The target is an RNA polymerase sigma-70 factor (ECF subfamily) from Nocardioidaceae, possibly a single domain of it.

Target sequence: MSTANLSDPDLRRLLVRAATGDVEAFLDFYDATCAVTWRLELCRHGHADRAKDAVTRRYVGAWLHAAAQARSGLSARAWLLSLSPDLMPPLAWDDVARVGA

Starting nanobody, numbered sequentially along the chain: QVQLQESGGGLVQPGGSLRLSCAASGFTLRKSAMSWVRQAPGEGREWVSSIIFWFWSTYYADSVKGRFTIARDNVKNTLYLLMDSLKSDDTAVYYCAKWKNLFPLDGYYDYWGQGTQVTVSS

The two are predicted to dock like this:
């Protein structure tokens, strides 16, 4: 069963769930949208490593701002492509002092 | 029950190579952001490398770029750190760690392995 053919209402529902912290919904959204996103970033950057970083930052933005899609007036796919990966905050992987509550 | 178990450490000479493994159970690595973190004697923890499983995106500390490679085997649910051109400064206990959230922007490492010792000495 492929997620590549999800309808716009289905994609919007996945983003609503993702906005509540539902990781599985977000991963389904990624699976359904990633082929076009990767093609775009490969075309824009010309190098796989730069495209990987740009795709990562775009999906970081989608995760952080998933609730905004509903207010955007755009389809879920158009909204995803409208995000600006260059405006995403730095990743905090090097902050190893963070510990769980 | 989430568990992480590192292995593959040991004593090597400068310029040598090692492959560290982190066997994960209780969750699927492909759904998680994972990191290697090291701690030298008397020092704080230092981030080494990270991978976001489904993006195939890898990140490295400047001190290890070009020498270390993070990798994953989804069939074995195992994370790897391939270390080449080892230096004495790489001597540390190496931990694998699972980030709580999908991306390391909000949250913390919620699970840690017990660590594996890497010693680089002549």
């Amino acid at each position: 069963m492929s997620t590549a053919n999800l309808s716009d209402p289905d994609l919007r529902r996945l983003l609503v769930r993702a906005a509540t912290g539902d990781v599985e919904a977000f991963l389904d959204f990624y699976d359904a949208t990633c082929a076009v996103t990767w093609r775009l970033e490969l075309c824009r950057h010309g190098h796989a490593d730069r495209a990987k970083d740009a795709v990562t930052r775009r999906y970081v933005g989608a995760w952080l701002h998933a609730a905004a899609q509903a207010r955007s007036g755009l389809s879920a796919r158009a909204w995803l492509l409208s995000l600006s990966p260059d405006l995403m905050p730095p990743l905090a992987w090097d902050d190893v002092a963070r510990v769980g509550a | 029950q989430v568990q992480l178990q590192e292995s593959g450490g040991g004593l090597v000479q400068p310029g040598g190579s090692l492959r560290l493994s982190c066997a994960a159970s209780g969750f699927t690595l492909r759904k998680s952001a994972m990191s290697w973190v090291r701690q030298a004697p008397g020092e704080g923890r230092e981030w080494v490398s990270s991978i976001i499983f489904w993006f195939w995106s890898t990140y490295y500390a400047d001190s290890v770029k070009g020498r270390f490679t993070i990798a994953r085997d989804n069939v074995k649910n195992t994370l790897y750190l391939l270390m080449d051109s080892l230096k004495s400064d790489d001597t540390a206990v190496y931990y694998c760690a699972k980030w709580k959230n999908l991306f390391p922007l909000d949250g913390y490492y919620d699970y840690w392995g017990q660590g594996t010792q890497v010693t680089v000495s002549s």

All structures and binding effects described here, however reasonable they look, are computed rather than measured.

## Design 1: S50V and W54I

Both swaps fall in the binder's CDR2, where S50 lies against target W93 and W54 rests on the helical target residues L27 and Y30. The design scores far above the starting nanobody and becomes the parent sequence.

V50 and I54 keep the same partners. Binder F55 now reaches target T56 and binder W99 meets target W93, although binder P104 loses a backbone hydrogen bond to target A92. Compact, branched side chains may let the loop settle more closely, but neither swap can be credited alone.

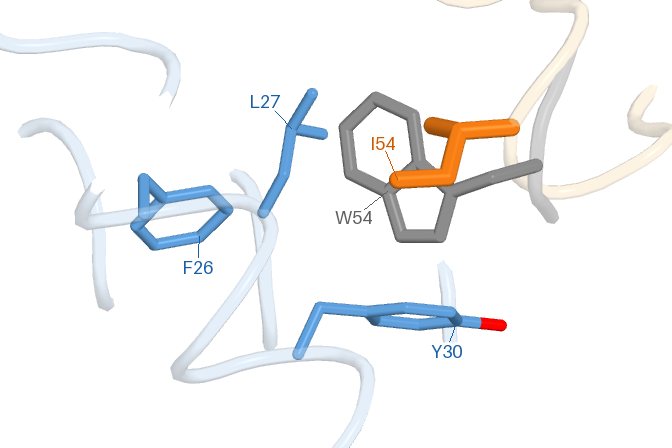
W54I beside target F26, L27 and Y30, with the old side chain in gray, the new one in orange and target residues in blue. Dashes in these pictures mark polar contacts in a single prediction; the discussion ignores those that don't recur across predictions.

## Design 2: W56D

In CDR2, W56 only grazes target K52. With aspartate in its place, predicted affinity is higher, and the swap joins the parent sequence.

D56 forms a salt bridge and a backbone hydrogen bond with K52. The likely lesson is that a small acid suits a neighboring lysine better than a large ring with little to rest on.

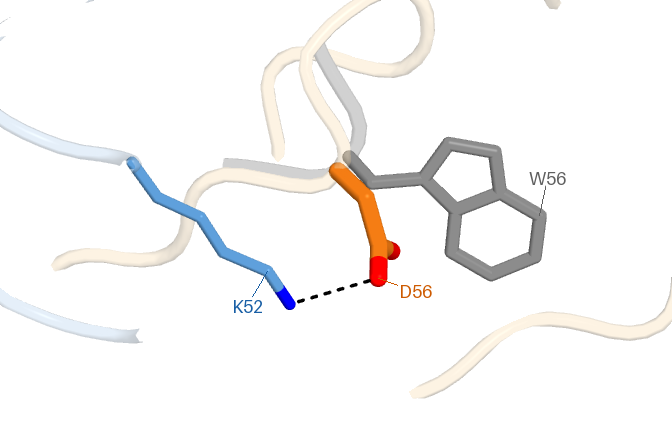
W56D next to target K52.

## Design 3: S35Q

S35, in CDR1, has no lasting contact with the target. The glutamine variant scores below the parent sequence and is set aside.

Q35 reaches the backbone of target W93 with a hydrogen bond, but binder Y59 loses target D53 and binder W99 loses target A92. Fitting in the longer side chain probably costs more than the new bond returns.

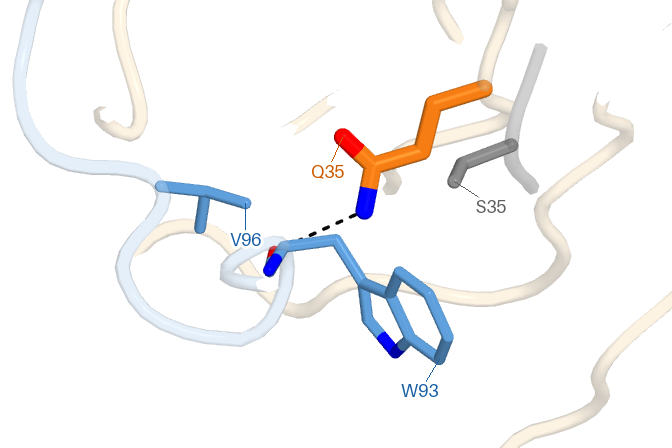
S35Q with target W93 and V96.

## Design 4: L102E

L102, in CDR3, sits against the helical target residues V23 and F26. Predicted affinity is far lower with glutamate, so leucine stays.

The variant cannot be placed reliably on the target, which leaves its contacts unknown. A reasonable inference is that this nonpolar patch offers a carboxylate nothing in exchange for the water it must shed.

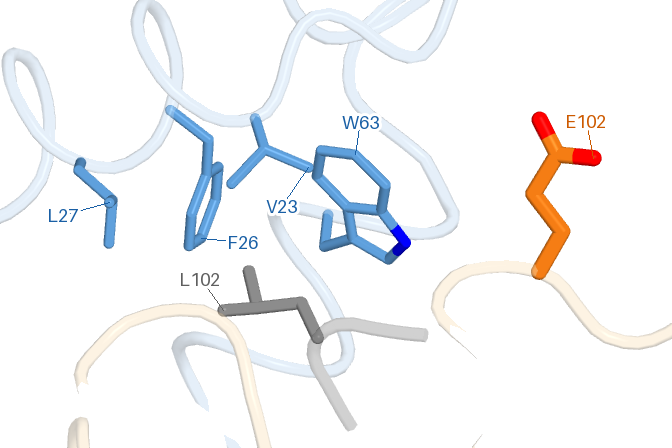
L102E laid onto the parent's pose, near target V23, F26, L27 and W63.

## Design 5: W99F and Y108E

Within CDR3, W99 touches target A92 and W93, while Y108 lies along target R98, V99 and G100. The design scores about level with the parent sequence, which is retained.

F99 holds W93 but not A92, and E108 finds no steady partner. Meanwhile, binder L102 gains target W63, and binder G107 makes a backbone hydrogen bond with A92. Gains and losses may roughly cancel.

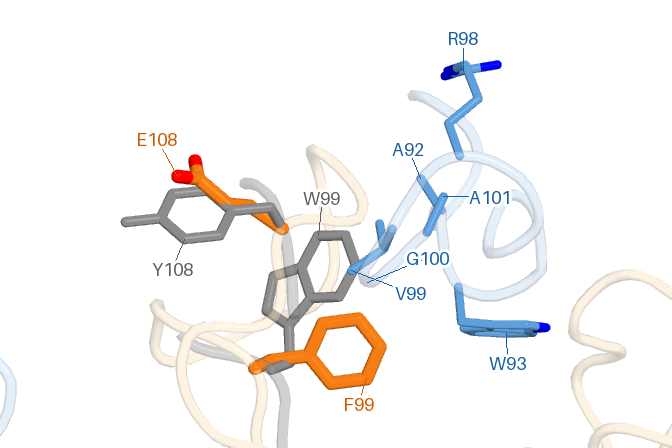
W99F and Y108E with target A92, W93 and R98 through A101.

## Design 6: F103I, P104Y and Y108H

Three CDR3 residues change. F103 contacts target F26, V60 and W63, P104 contacts target W93, and Y108 follows target R98 through G100. Predicted affinity is lower, and none of the swaps is kept.

I103 no longer reaches V60, while Y104 and H108 merely brush target A92 and R98, respectively. Looser packing probably explains the decline, though the share due to each swap is unknown.

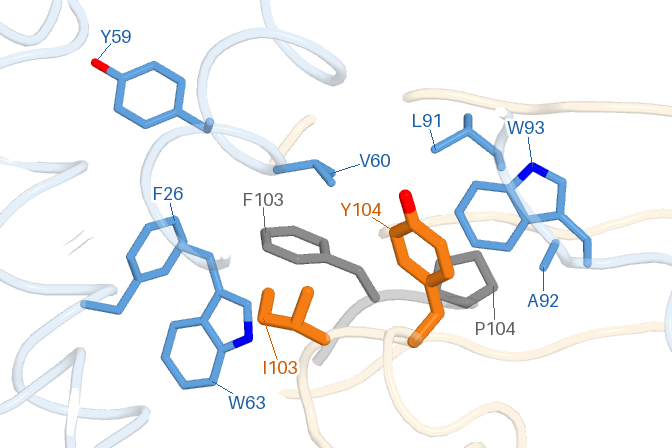
F103I and P104Y among target F26, V60, W63 and L91 through W93.

## Design 7: K31G, V50S and Y108E

K31, in CDR1, leans on target V23 and L27 and forms a salt bridge with target E24. Binder V50 touches target W93, and binder Y108 touches target R98 through G100. Predicted affinity is essentially unchanged, and the parent sequence stands.

G31 has only faint contacts and no salt bridge, S50 still meets W93, and E108 has no stable partner. New contacts, including binder Y59 with target L91 and binder L102 with target W63, may make up the difference.

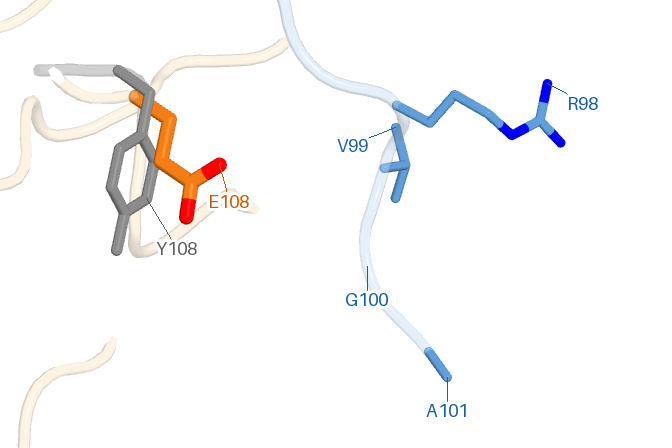
Y108E alongside target R98, V99, G100 and A101.

## Design 8: V50F and I54F

Phenylalanine replaces two CDR2 residues: V50, against target W93, and I54, against target L27 and Y30. This design scores far below the parent sequence and is dropped.

Both rings keep those partners, but nearby binder R30 loses its salt bridge with target D31, and binder K31 leaves L27. Added bulk at one or both positions may push neighboring residues away from the target.

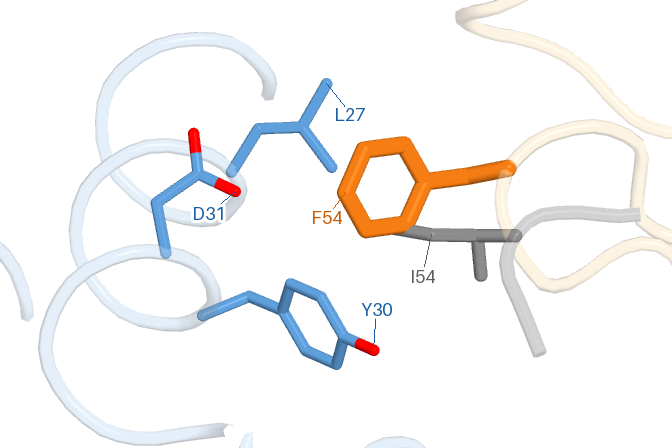
I54F facing target L27, Y30 and D31.

## Design 9: V50S, W99F and Y108E

Binder V50 and W99 both touch target W93, with W99 also reaching A92, and binder Y108 covers target R98 through G100. The combination scores above the parent sequence, and all three swaps are carried forward.

S50 and F99 remain against W93, and E108 again has no steady contact. Binder Y59 and P104 gain target L91, and binder L102 gains target W63. Only V50S separates this variant from Design 5, so serine is favored in this setting. Since V50S and Y108E bring no net gain in Design 7, the benefit seems to depend on the accompanying swaps, perhaps on how positions 50 and 99 fit around W93 together.

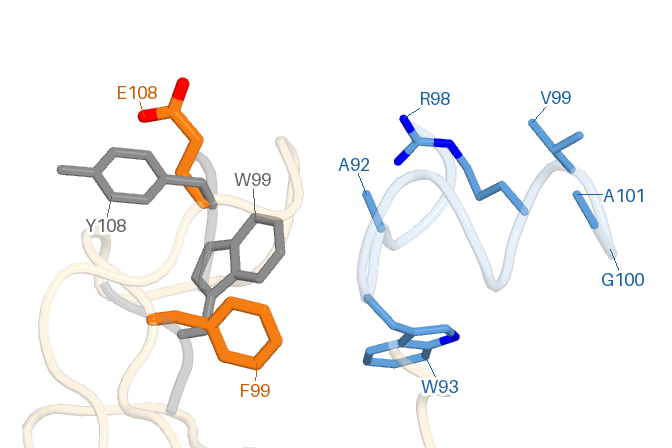
W99F and Y108E near target A92, W93 and R98 through A101.

## Design 10: I54V, F55L and F99N

In CDR2, I54 meets target L27 and Y30, and F55 spans target Y30, T56 and Y59. In CDR3, F99 meets target W93. Predicted affinity is far lower after these swaps, so the parent sequence is unchanged.

V54 and N99 retain their partners, while L55 loses target Y59. The contacts alone hardly explain so large a fall. Smaller side chains may bury less surface, and a polar amide may be a poor substitute for a ring beside W93.

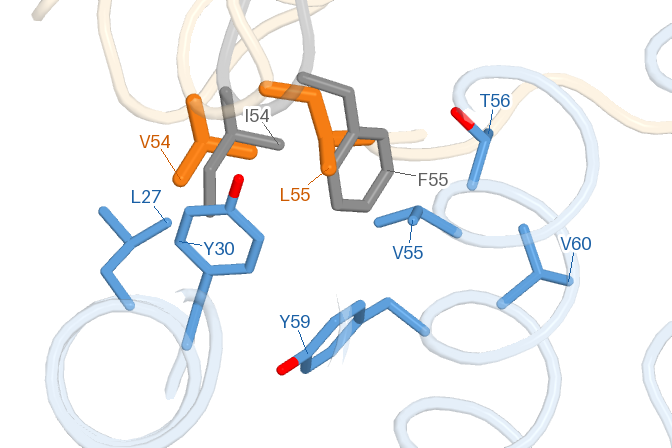
F55L and I54V with target L27, Y30, T56 and Y59.

## Design 11: P104G

P104, in CDR3, now lies against target L91 and W93 and shares a backbone hydrogen bond with A92. The glycine variant scores on a par with the parent sequence, and proline is retained.

G104 makes a backbone hydrogen bond to W93, while binder Y109 loses its own bond to that residue. Glycine's flexibility may permit an alternative fit of similar value.

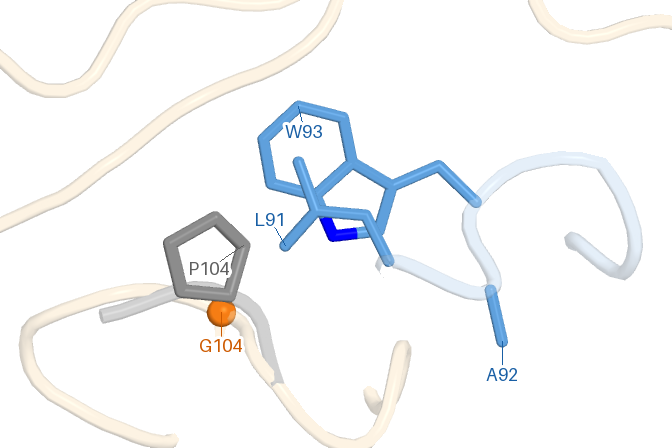
P104G beside target L91, A92 and W93.

## Design 12: R30T

R30, in CDR1, forms a salt bridge with target D31. With threonine here, predicted affinity is lower, and arginine stays.

T30 makes no consistent contact, and the rest of the interface is unchanged. This points to the charge pair as useful, since threonine has neither the reach nor the charge to replace it.

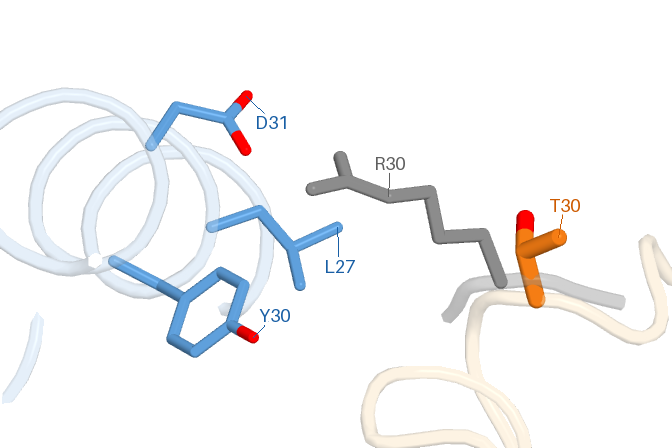
R30T near target L27, Y30 and D31.

## Design 13: L105F

L105, in CDR3, rests on the helical target residues V60 and L64. The phenylalanine variant scores below the parent sequence and is not adopted.

F105 keeps both partners and adds target P89 and L91, so the contacts do not account for the result. The rigid ring may fit awkwardly between helix and loop even while touching more of them.

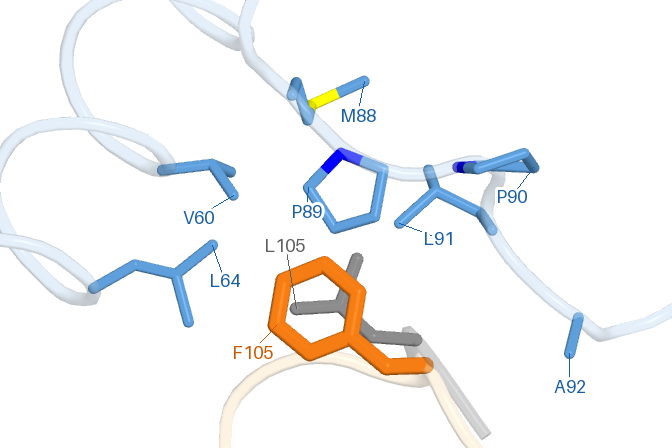
L105F among target V60, L64 and M88 through A92.

## Design 14: K31G, F55P and P104G

Each CDR receives a swap. K31 contacts target V23, E24 and L27, F55 contacts target Y30, T56 and Y59, and P104 contacts target L91 through W93. Predicted affinity is lower, and the parent sequence is kept.

The binder shifts on the target. Both glycines make only glancing contact, and P55 retains just Y30. Because each glycine swap appears in an earlier neutral design, suspicion falls on F55P, which removes a ring and constrains the backbone, but a combined effect is also possible.

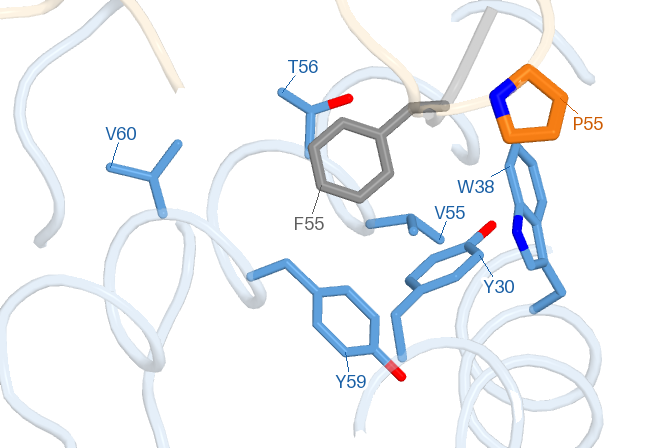
F55P with target Y30, W38, T56 and Y59.

## Design 15: Y109P

Y109, in CDR3, hydrogen bonds to the backbone of target W93. The proline variant scores far below the parent sequence, so tyrosine remains.

P109 has no lasting target contact. In addition, binder L102 loses target W63 and binder P104 loses target L91. Proline probably reshapes CDR3 as well as removing the bond, since Design 11 loses that same bond without a net penalty.

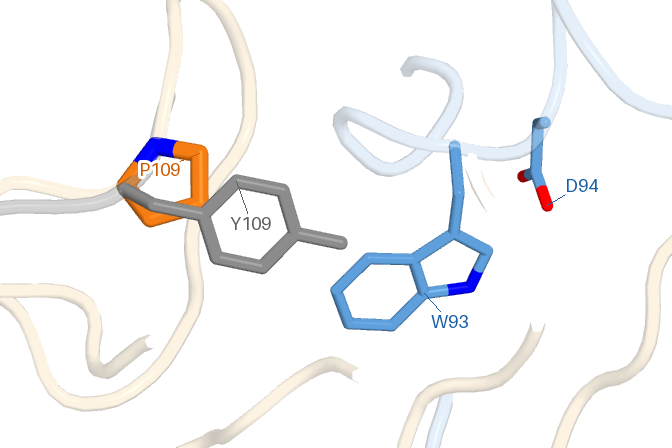
Y109P next to target W93 and D94.

## Design 16: S57D and P104M

S57, in CDR2, hydrogen bonds to target T56, and P104, in CDR3, fits against target L91 through W93. Predicted affinity is far lower for this pair, and both swaps are discarded.

D57 keeps the hydrogen bond and adds a salt bridge with target K52, but the binder changes position. M104 lies against target V96, and binder S50 and F99 both lose W93. The disrupted fit around W93 probably outweighs the new charge pair, though either swap could cause the movement.

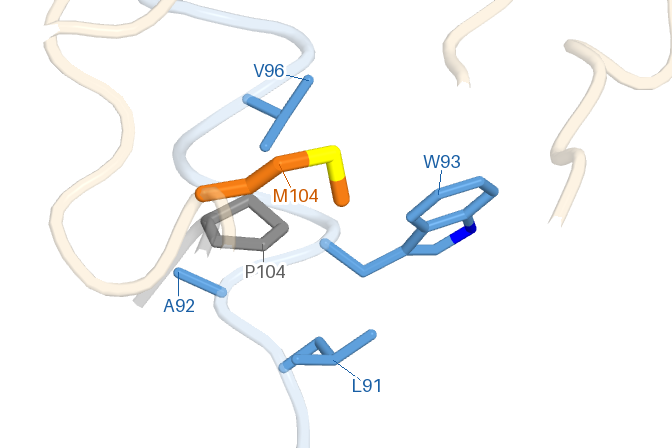
P104M with target L91, A92, W93 and V96.

## What the target favors

Design 9 is the best of the series and scores far above the starting nanobody. It carries W54I, W56D, W99F and Y108E, with position 50 back at serine.

Final sequence: QVQLQESGGGLVQPGGSLRLSCAASGFTLRKSAMSWVRQAPGEGREWVSSIIFIFDSTYYADSVKGRFTIARDNVKNTLYLLMDSLKSDDTAVYYCAKFKNLFPLDGEYDYWGQGTQVTVSS

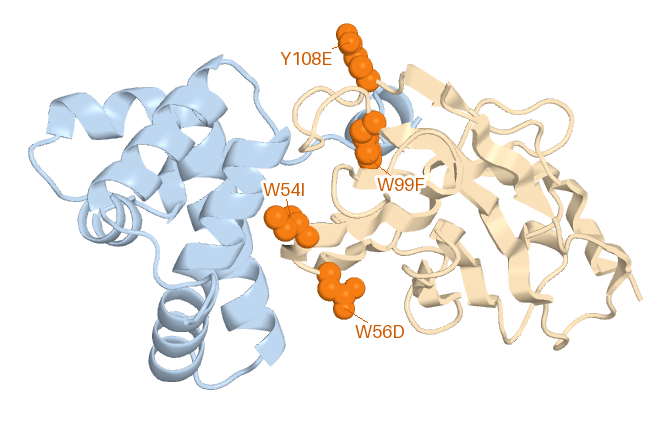
The final complex, with the target in pale blue, the binder in pale orange and side chains that differ from the start as orange spheres.

The predictions favor a binder that covers the target's helices with nonpolar side chains of matching size. In CDR2, a branched I54 and an aromatic F55 cover target L27, Y30, T56 and Y59. In CDR3, L102, F103 and L105 cover target V23, F26, V60, W63 and L64.

The target's loop around W93 is the other main site. It is best served by binder W47, Y59 and F99 together with a small residue at 50, by proline or glycine at 104, and by Y109 bonding to its backbone. Around these sites, the predictions favor complementary charges, with arginine at binder position 30 for target D31 and aspartate at binder position 56 near target K52. Binder K31 and S57 add polar contacts, although positions 31 and 108 tolerate change in some combinations.

The predictions disfavor an acid at binder position 102, proline at 109, threonine at 30, glutamine at 35 and phenylalanine at 105. They also disfavor combinations that put rings at both 50 and 54, remove the ring at 55 or enlarge 104. Throughout, an added contact appears to help only when the surrounding fit survives.